The binder covers a surface of the high-potential iron-sulfur protein from Oceanospirillum that is mostly loop, with a small helical patch. Loops like these can offer both hydrophobic side chains and backbone groups free to hydrogen-bond.

Target sequence: MLLACTAPTIPFISSPVLAAFPVLKERDSAARALHYKADVRDVRHPKYQSGQNCANCQLFNFIDNGCVLFSSNSVSPNGWCQAWVKKV

The binder is an antibody Fv, which starts as: VH: EVQLQQPGPVLVKPGASVRMSCKASGYTFTSYNMNWVKQSHGKSLEWIGIINPGRGYIKYNQKFKGKATLTVDTSSSTAYMELNSLTSEDSAVYYCTRMLFDSGSDIGAAYWGQGTSVTVSS VL: DVVLTQTPLSLPVNIGDQASISCKSTKSLDESGSGSLIDWYLQKPGQSPQLLIYLDDNRASGVPDRFSGSGSGTDFTLKISRVEAEDLGVYYCFQLGADFTFGSGTKLEIK

Binder residues are marked HC for the heavy chain or LC for the light chain, and unmarked residues belong to the target. Numbering is sequential along each chain. Every structure and binding outcome here comes from computational prediction, not measurement. Each trial makes one or more swaps in the parent sequence, the best design so far, and is compared with it.

Which direction does the predicted affinity move with LC p.Ser36Gly and LC p.Leu37Tyr? Downward. In CDR-L1, LC Leu37 rests against target Gln82 and Ala83. Tyrosine keeps both, reaches Leu34 and hydrogen-bonds to Gln82, while LC position 36 stays marginal. The pose shifts, and LC Ser32 gains bonds to Gln49 and Gln52. These added contacts do not explain the decline, and neither swap is kept.

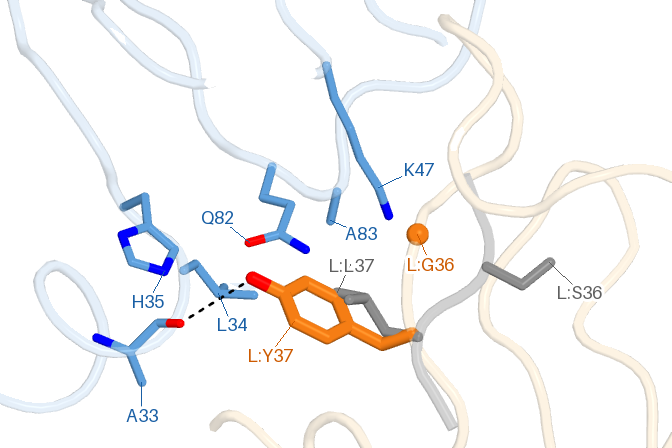
LC p.Leu37Tyr and LC p.Ser36Gly, with old side chains in gray, new ones in orange, and target residues including Leu34, Gln82 and Ala83 in blue. Throughout, dashed lines are the polar contacts of just the one model drawn; the description keeps to bonds found in a majority of the models.

Judge the variant with HC p.Gly54Asp, HC p.Lys59Tyr and HC p.Ser103Asp: does predicted binding drop? Yes, it drops. In the parent sequence, HC Gly54 grazes target Phe21, HC Lys59 has no stable partner, and HC Ser103 hydrogen-bonds to Ser72 and Asn73. The variant cannot be placed reliably, so contacts cannot say which swap matters. All are discarded.

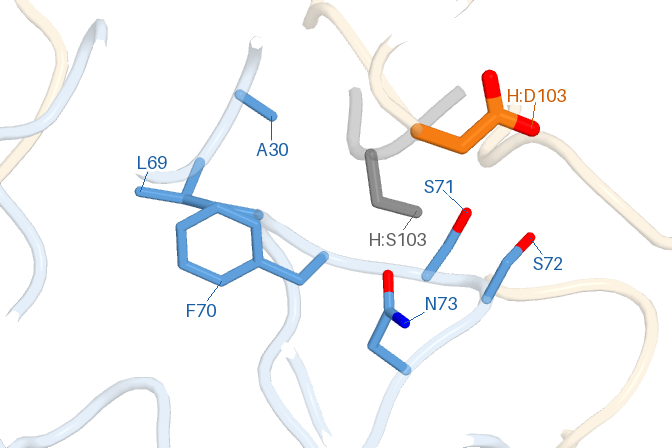
HC p.Ser103Asp near target Ser71, Ser72 and Asn73.

Is the variant with HC p.Asn33Trp, LC p.Gly33Leu and LC p.Phe100Leu predicted to be the better binder? No, it is predicted far worse and is dropped. HC Asn33 in CDR-H1 bonds to the backbone of target Val68, while both LC residues only brush the target. A bulky indole may not fit where the small amide sits, but without a dependable pose this is a guess.

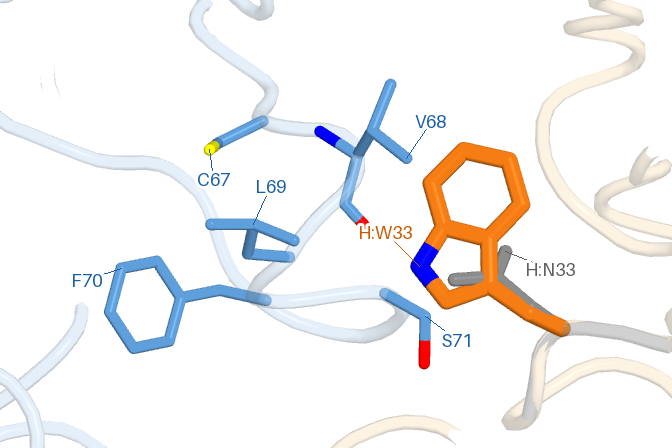
HC p.Asn33Trp, laid onto the parent's pose, beside target Val68, Leu69 and Ser71.

If the binder carried HC p.Arg55Pro and LC p.Leu37Ile, would its predicted binding get stronger? No, it would weaken, so the starting design stays. HC Arg55 in CDR-H2 forms a salt bridge with target Asp64, lies against Phe21 and bonds to the backbone of Ser71 and Asn73. Proline has neither charge nor hydrogen-bond donors, a plausible cost. The pose is uncertain, however, and isoleucine might also disturb packing at Gln82 and Ala83.

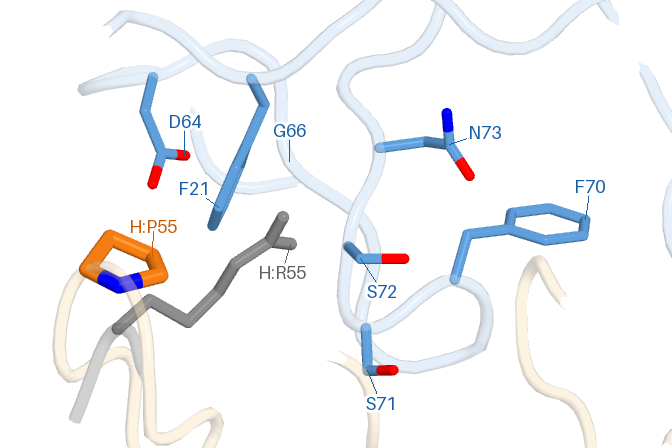
HC p.Arg55Pro with target Phe21, Asp64, Ser71 and Asn73.

Which way does the predicted affinity move with LC p.Gly35Ala? Upward. The CDR-L1 glycine only skims target Lys47, whereas alanine sits against Ala83 and makes a backbone-to-backbone hydrogen bond with Trp84. Nearby, LC Ser32 and LC Ser34 engage Lys86, and LC Ser34 takes over Val85 from LC Ala98. The methyl group probably steadies a flexible loop in a shape that matches this stretch. The swap enters the parent sequence.

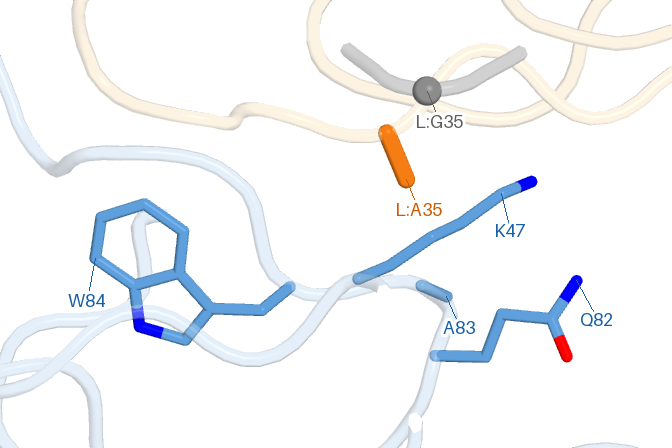
LC p.Gly35Ala with target Lys47, Gln82, Ala83 and Trp84.

Judge HC p.Ser103Asp on its own: does predicted binding drop? Yes, it drops. The CDR-H3 serine now lies against target Asp28 and hydrogen-bonds to Asn73, while aspartate finds no lasting contact. CDR-L1 also loses its hold on Lys86. In this parent, the carboxylate may lack partners to offset its charge near Asp28. The swap is not kept.

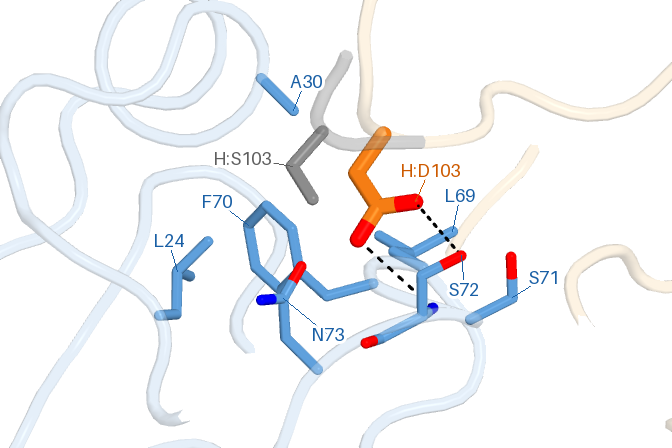
HC p.Ser103Asp with target Ala30, Ser72 and Asn73.

Is the variant pairing HC p.Asn52Gly with HC p.Ser103Asp predicted to bind better? No, it is predicted comparable, and the parent sequence stays. The aspartate again lacks a partner. Glycine gives up the bond from HC Asn52 to the backbone of target Ser71, but HC Thr30 and HC Asn33 gain bonds to Ser71 and Leu69, respectively. Comparison with the previous trial suggests that glycine offsets the aspartate's cost, perhaps by letting CDR-H1 approach.

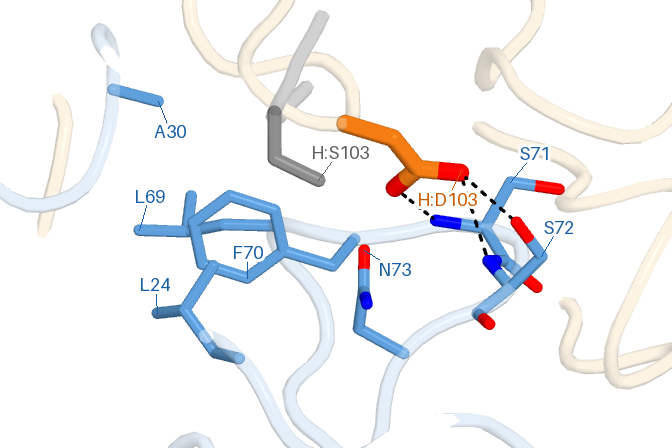
HC p.Ser103Asp beside target Leu69 through Asn73.

If the binder carried LC p.Ser34His and LC p.Leu37Asp, would its modelled binding strengthen? No, it would weaken sharply. Histidine loses the serine's bond to the target Lys86 backbone and only grazes Val85. Aspartate gains a salt bridge with Lys47 and a bond to Gln82 but leaves Ala83, and LC Ala35 loses its bond to Trp84. The new polar pairs apparently cannot replace the close fit of CDR-L1. Both swaps are discarded.

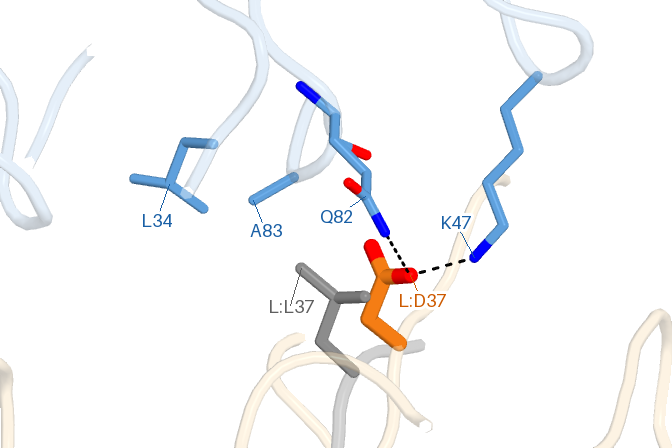
LC p.Leu37Asp with target Lys47, Gln82 and Ala83.

Which direction does the computed affinity take with HC p.Gly54Ala and HC p.Ile107Leu? Downward, so neither is retained. Alanine gains contact with target Phe21, but leucine touches only Ser29 where isoleucine also covers Ala30. Packing on Leu69, Val85 and Lys86 is lost elsewhere. Moving the side chain's branch point may loosen the fit to the helix, though the trial does not separate the swaps.

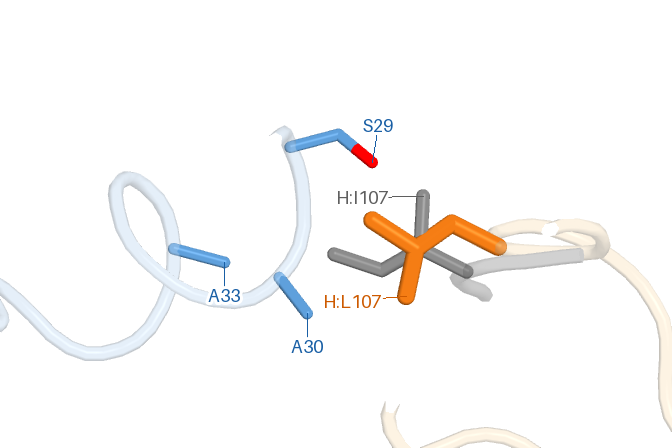
HC p.Ile107Leu with target Ser29, Ala30 and Ala33.

Judge the variant with HC p.Phe101Val and LC p.Leu29Trp: does predicted binding drop? No, it holds steady. The smaller valine in CDR-H3 gives up the ring's contacts with target Ala30 and Leu34, and LC position 29 has no regular contact either way. The aromatic ring therefore seems dispensable, unless tryptophan compensates indirectly. The parent sequence is unchanged.

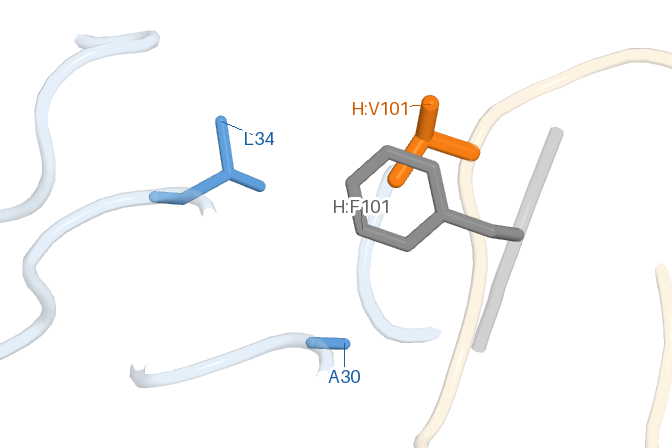
HC p.Phe101Val with target Ala30 and Leu34.

Is the variant with HC p.Tyr57Pro, LC p.Leu29Phe and LC p.Leu37Tyr predicted to be the better binder? No, it is predicted far worse. LC Tyr37 keeps target Gln82 but loses Ala83, HC Pro57 loses the tyrosine's faint touch on Val68, and LC position 29 stays unengaged. Proline may distort CDR-H2, and the new tyrosine may be too large for the leucine's place. None carries forward.

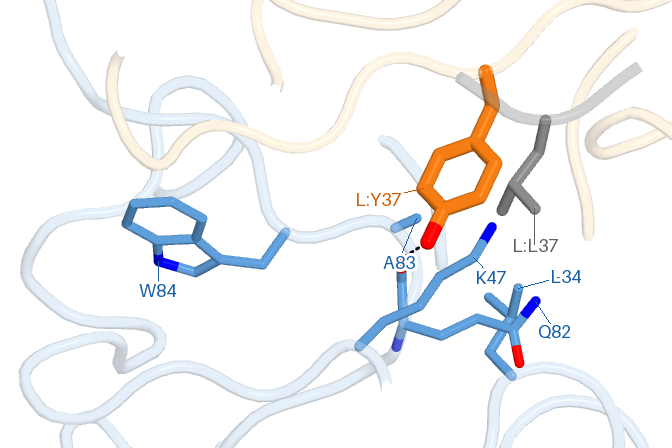
LC p.Leu37Tyr with target Gln82, Ala83 and Trp84.

With HC p.Tyr32Gly, HC p.Asn52Arg and LC p.Leu37Ala, would predicted binding get stronger? No, it would weaken greatly. Arginine trades a bond to the target Ser71 backbone for scattered glancing contacts, and HC Arg55 loses its bond to Asn73. Alanine no longer reaches Gln82 or Ala83, while HC position 32 still just brushes Ser71. Crowding in CDR-H2 and a gap under CDR-L1 could both contribute. The swaps are dropped.

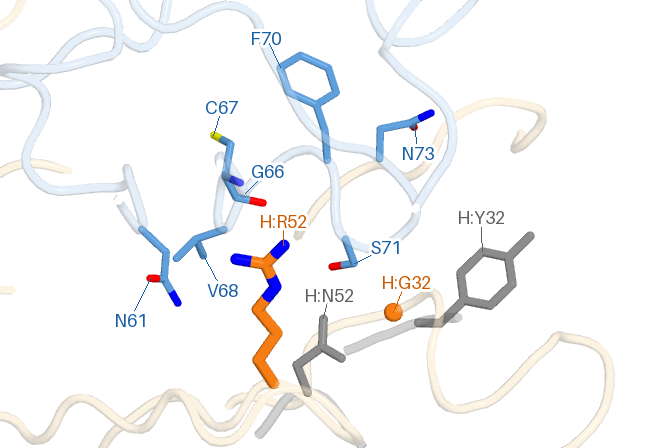
HC p.Asn52Arg and HC p.Tyr32Gly with target Asn61, Phe70, Ser71 and Asn73.

Which direction does the predicted affinity move with HC p.Phe101Ile, HC p.Ser103Asp and LC p.Leu29Glu? Upward, and all three join the parent sequence. Isoleucine keeps target Ala30 but loses Leu34, aspartate makes only light contacts around Asp28 and Asn73, and glutamate has no stable partner. HC Arg55 adds packing against Asp64, while HC Leu100 leaves Leu69. These contacts do not explain the gain, but a swap that hurts alone can evidently belong to a favorable combination.

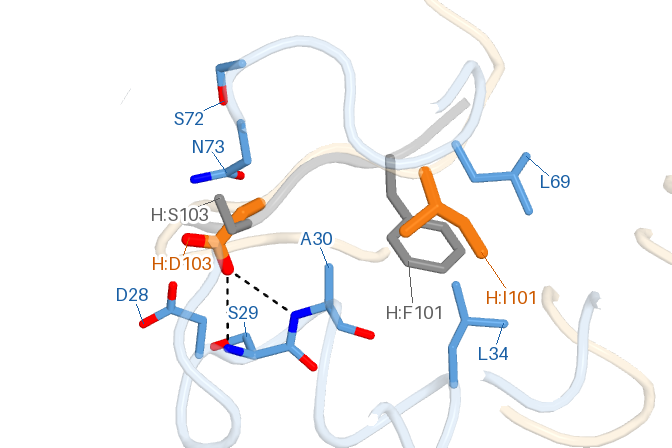
HC p.Ser103Asp and HC p.Phe101Ile with target Asp28, Ala30, Leu34 and Asn73.

Judge the variant with HC p.Asn52Gly and LC p.Asp99Gln: does predicted binding drop? No, it climbs, and both swaps are kept. The asparagine's bond to target Ser71 goes, but the backbones of HC Thr30 and HC Gly54 now bond to that serine, and HC Asn33 bonds to the Leu69 backbone. As in the earlier trial of this glycine, removing a side chain seems to let the loops close in. LC position 99 has no steady contact, although losing its charge could also contribute.

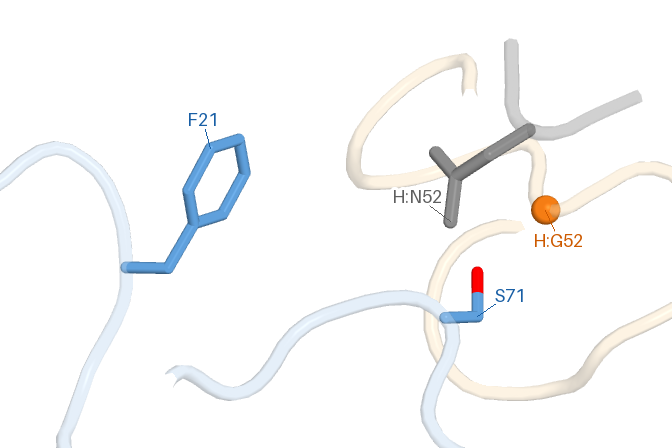
HC p.Asn52Gly with target Phe21 and Ser71.

Is the variant with HC p.Tyr32Phe and HC p.Asp103Ile predicted to bind better? No, it is predicted worse. In the current parent sequence, HC Asp103 bonds to the backbone of target Ser71, Ser72 and Asn73 and to the Ser72 side chain. Isoleucine cannot accept these hydrogen bonds and rests on Ala30 instead. That loss is the likelier cause, since HC position 32 remains peripheral. Neither swap is kept.

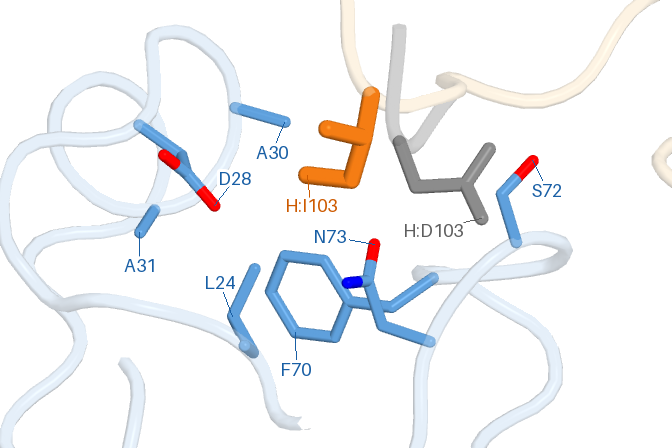
HC p.Asp103Ile with target Ala30, Phe70, Ser72 and Asn73.

If the binder carried HC p.Arg55Tyr and HC p.Gly104Gln, would its predicted binding get stronger? No, it would be much weaker. Tyrosine retains target Phe21 but loses the arginine's salt bridge with Asp64 and its bonds to Cys67, Phe70 and Ser71. HC Gln104 gains a bond from its backbone to Ser29, yet may restrict CDR-H3. The lost arginine network is a likely cause, though not an isolated one, and the parent sequence stands.

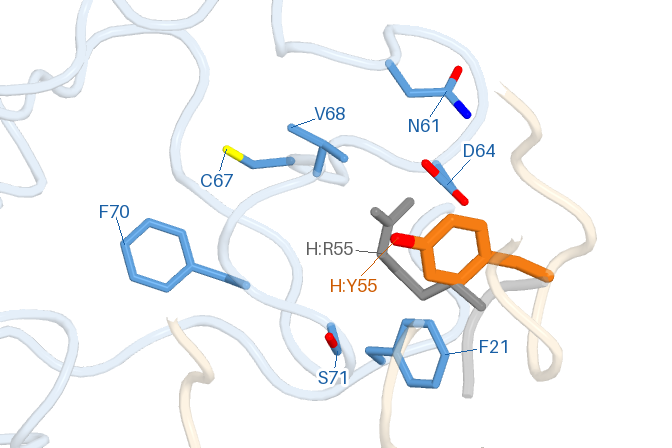
HC p.Arg55Tyr with target Phe21, Asp64, Cys67 and Phe70.

Where does the predicted affinity move with HC p.Asn33Thr, LC p.Gly33Asp and LC p.Asp57Ser? Nowhere much; it stays put, as does the parent sequence. Threonine still touches target Ser71 but loses the bonds to the Val68 and Leu69 backbone, and HC Asp103 sheds part of its network. Meanwhile HC Tyr57 bonds to the Val68 and Phe70 backbone, LC Asp33 settles against Trp84, and LC position 57 remains unengaged. Gains and losses appear to cancel.

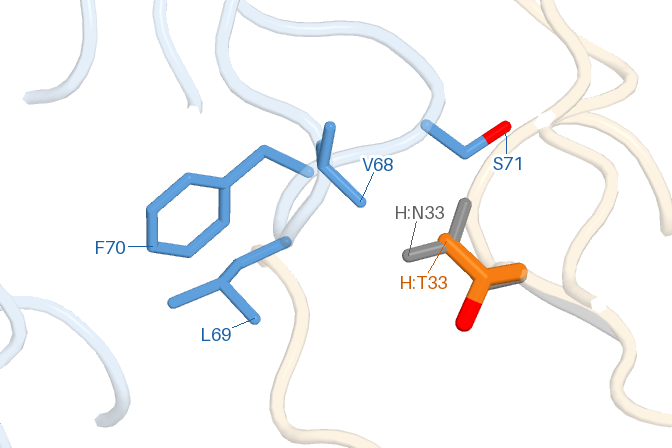
HC p.Asn33Thr with target Val68 through Ser71.

Judge the HC p.Gly104Pro variant: does predicted binding drop? Yes, steeply, and the swap is discarded. Glycine only skims target Ser29 and Ala30, whereas proline presses against Asp28 and Asn73. Some new bonds form, but HC Thr30 and HC Gly54 lose theirs to Ser71, and HC Asn33 its bond to Leu69. The rigid ring probably reshapes CDR-H3 and unseats the neighboring loops.

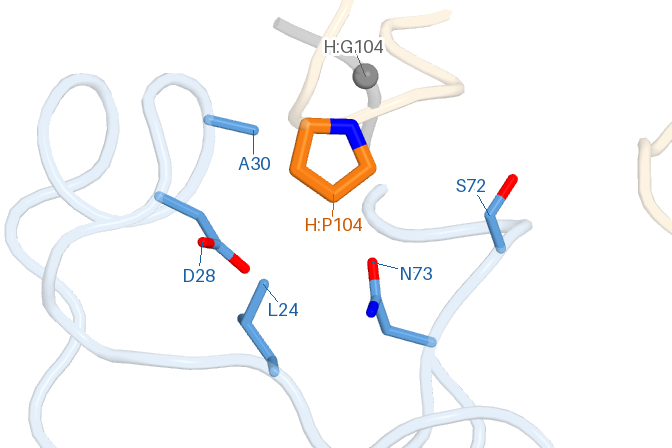
HC p.Gly104Pro with target Asp28, Ala30 and Asn73.

The best design carries HC p.Asn52Gly, HC p.Phe101Ile, HC p.Ser103Asp, LC p.Leu29Glu, LC p.Gly35Ala and LC p.Asp99Gln. It is predicted to bind far better than the start, with moderate confidence in the modelled interface.

Final sequence: VH: EVQLQQPGPVLVKPGASVRMSCKASGYTFTSYNMNWVKQSHGKSLEWIGIIGPGRGYIKYNQKFKGKATLTVDTSSSTAYMELNSLTSEDSAVYYCTRMLIDDGSDIGAAYWGQGTSVTVSS VL: DVVLTQTPLSLPVNIGDQASISCKSTKSEDESGSASLIDWYLQKPGQSPQLLIYLDDNRASGVPDRFSGSGSGTDFTLKISRVEAEDLGVYYCFQLGAQFTFGSGTKLEIK

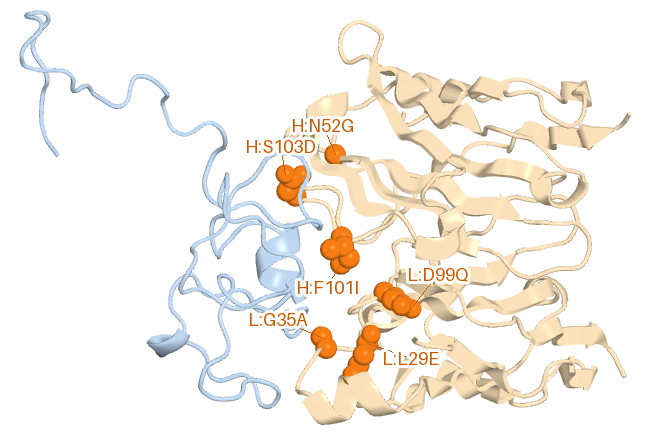
The final complex, with the target in pale blue, the binder in pale orange and side chains changed from the start as orange spheres.

The predictions favor a binder that surrounds the target loop from Asp64 to Asn73 with hydrogen bonds, many to its backbone. HC Arg55 supplies a long, positive side chain for Asp64, and HC Asn33 a small polar one, with threonine tolerated in one combination. Glycine at HC position 52 appears to make room for the backbones of HC Thr30 and HC Gly54 to reach Ser71. HC Asp103 suits Ser71 through Asn73, but only in the company of other swaps.

Around that loop, the predictions favor modest hydrophobic side chains. HC Ile101, HC Ile107 and LC Leu55 cover the helical patch, while LC Ala35 and LC Leu37 fit the stretch from Gln82 to Trp84, with the small LC Ser34 continuing to Lys86. They disfavor proline at HC position 104, and every combination tried that replaces HC Arg55 or LC Leu37. Extra contacts alone are a poor guide, since predicted binding can fall when they come at the expense of the neighboring loops' fit.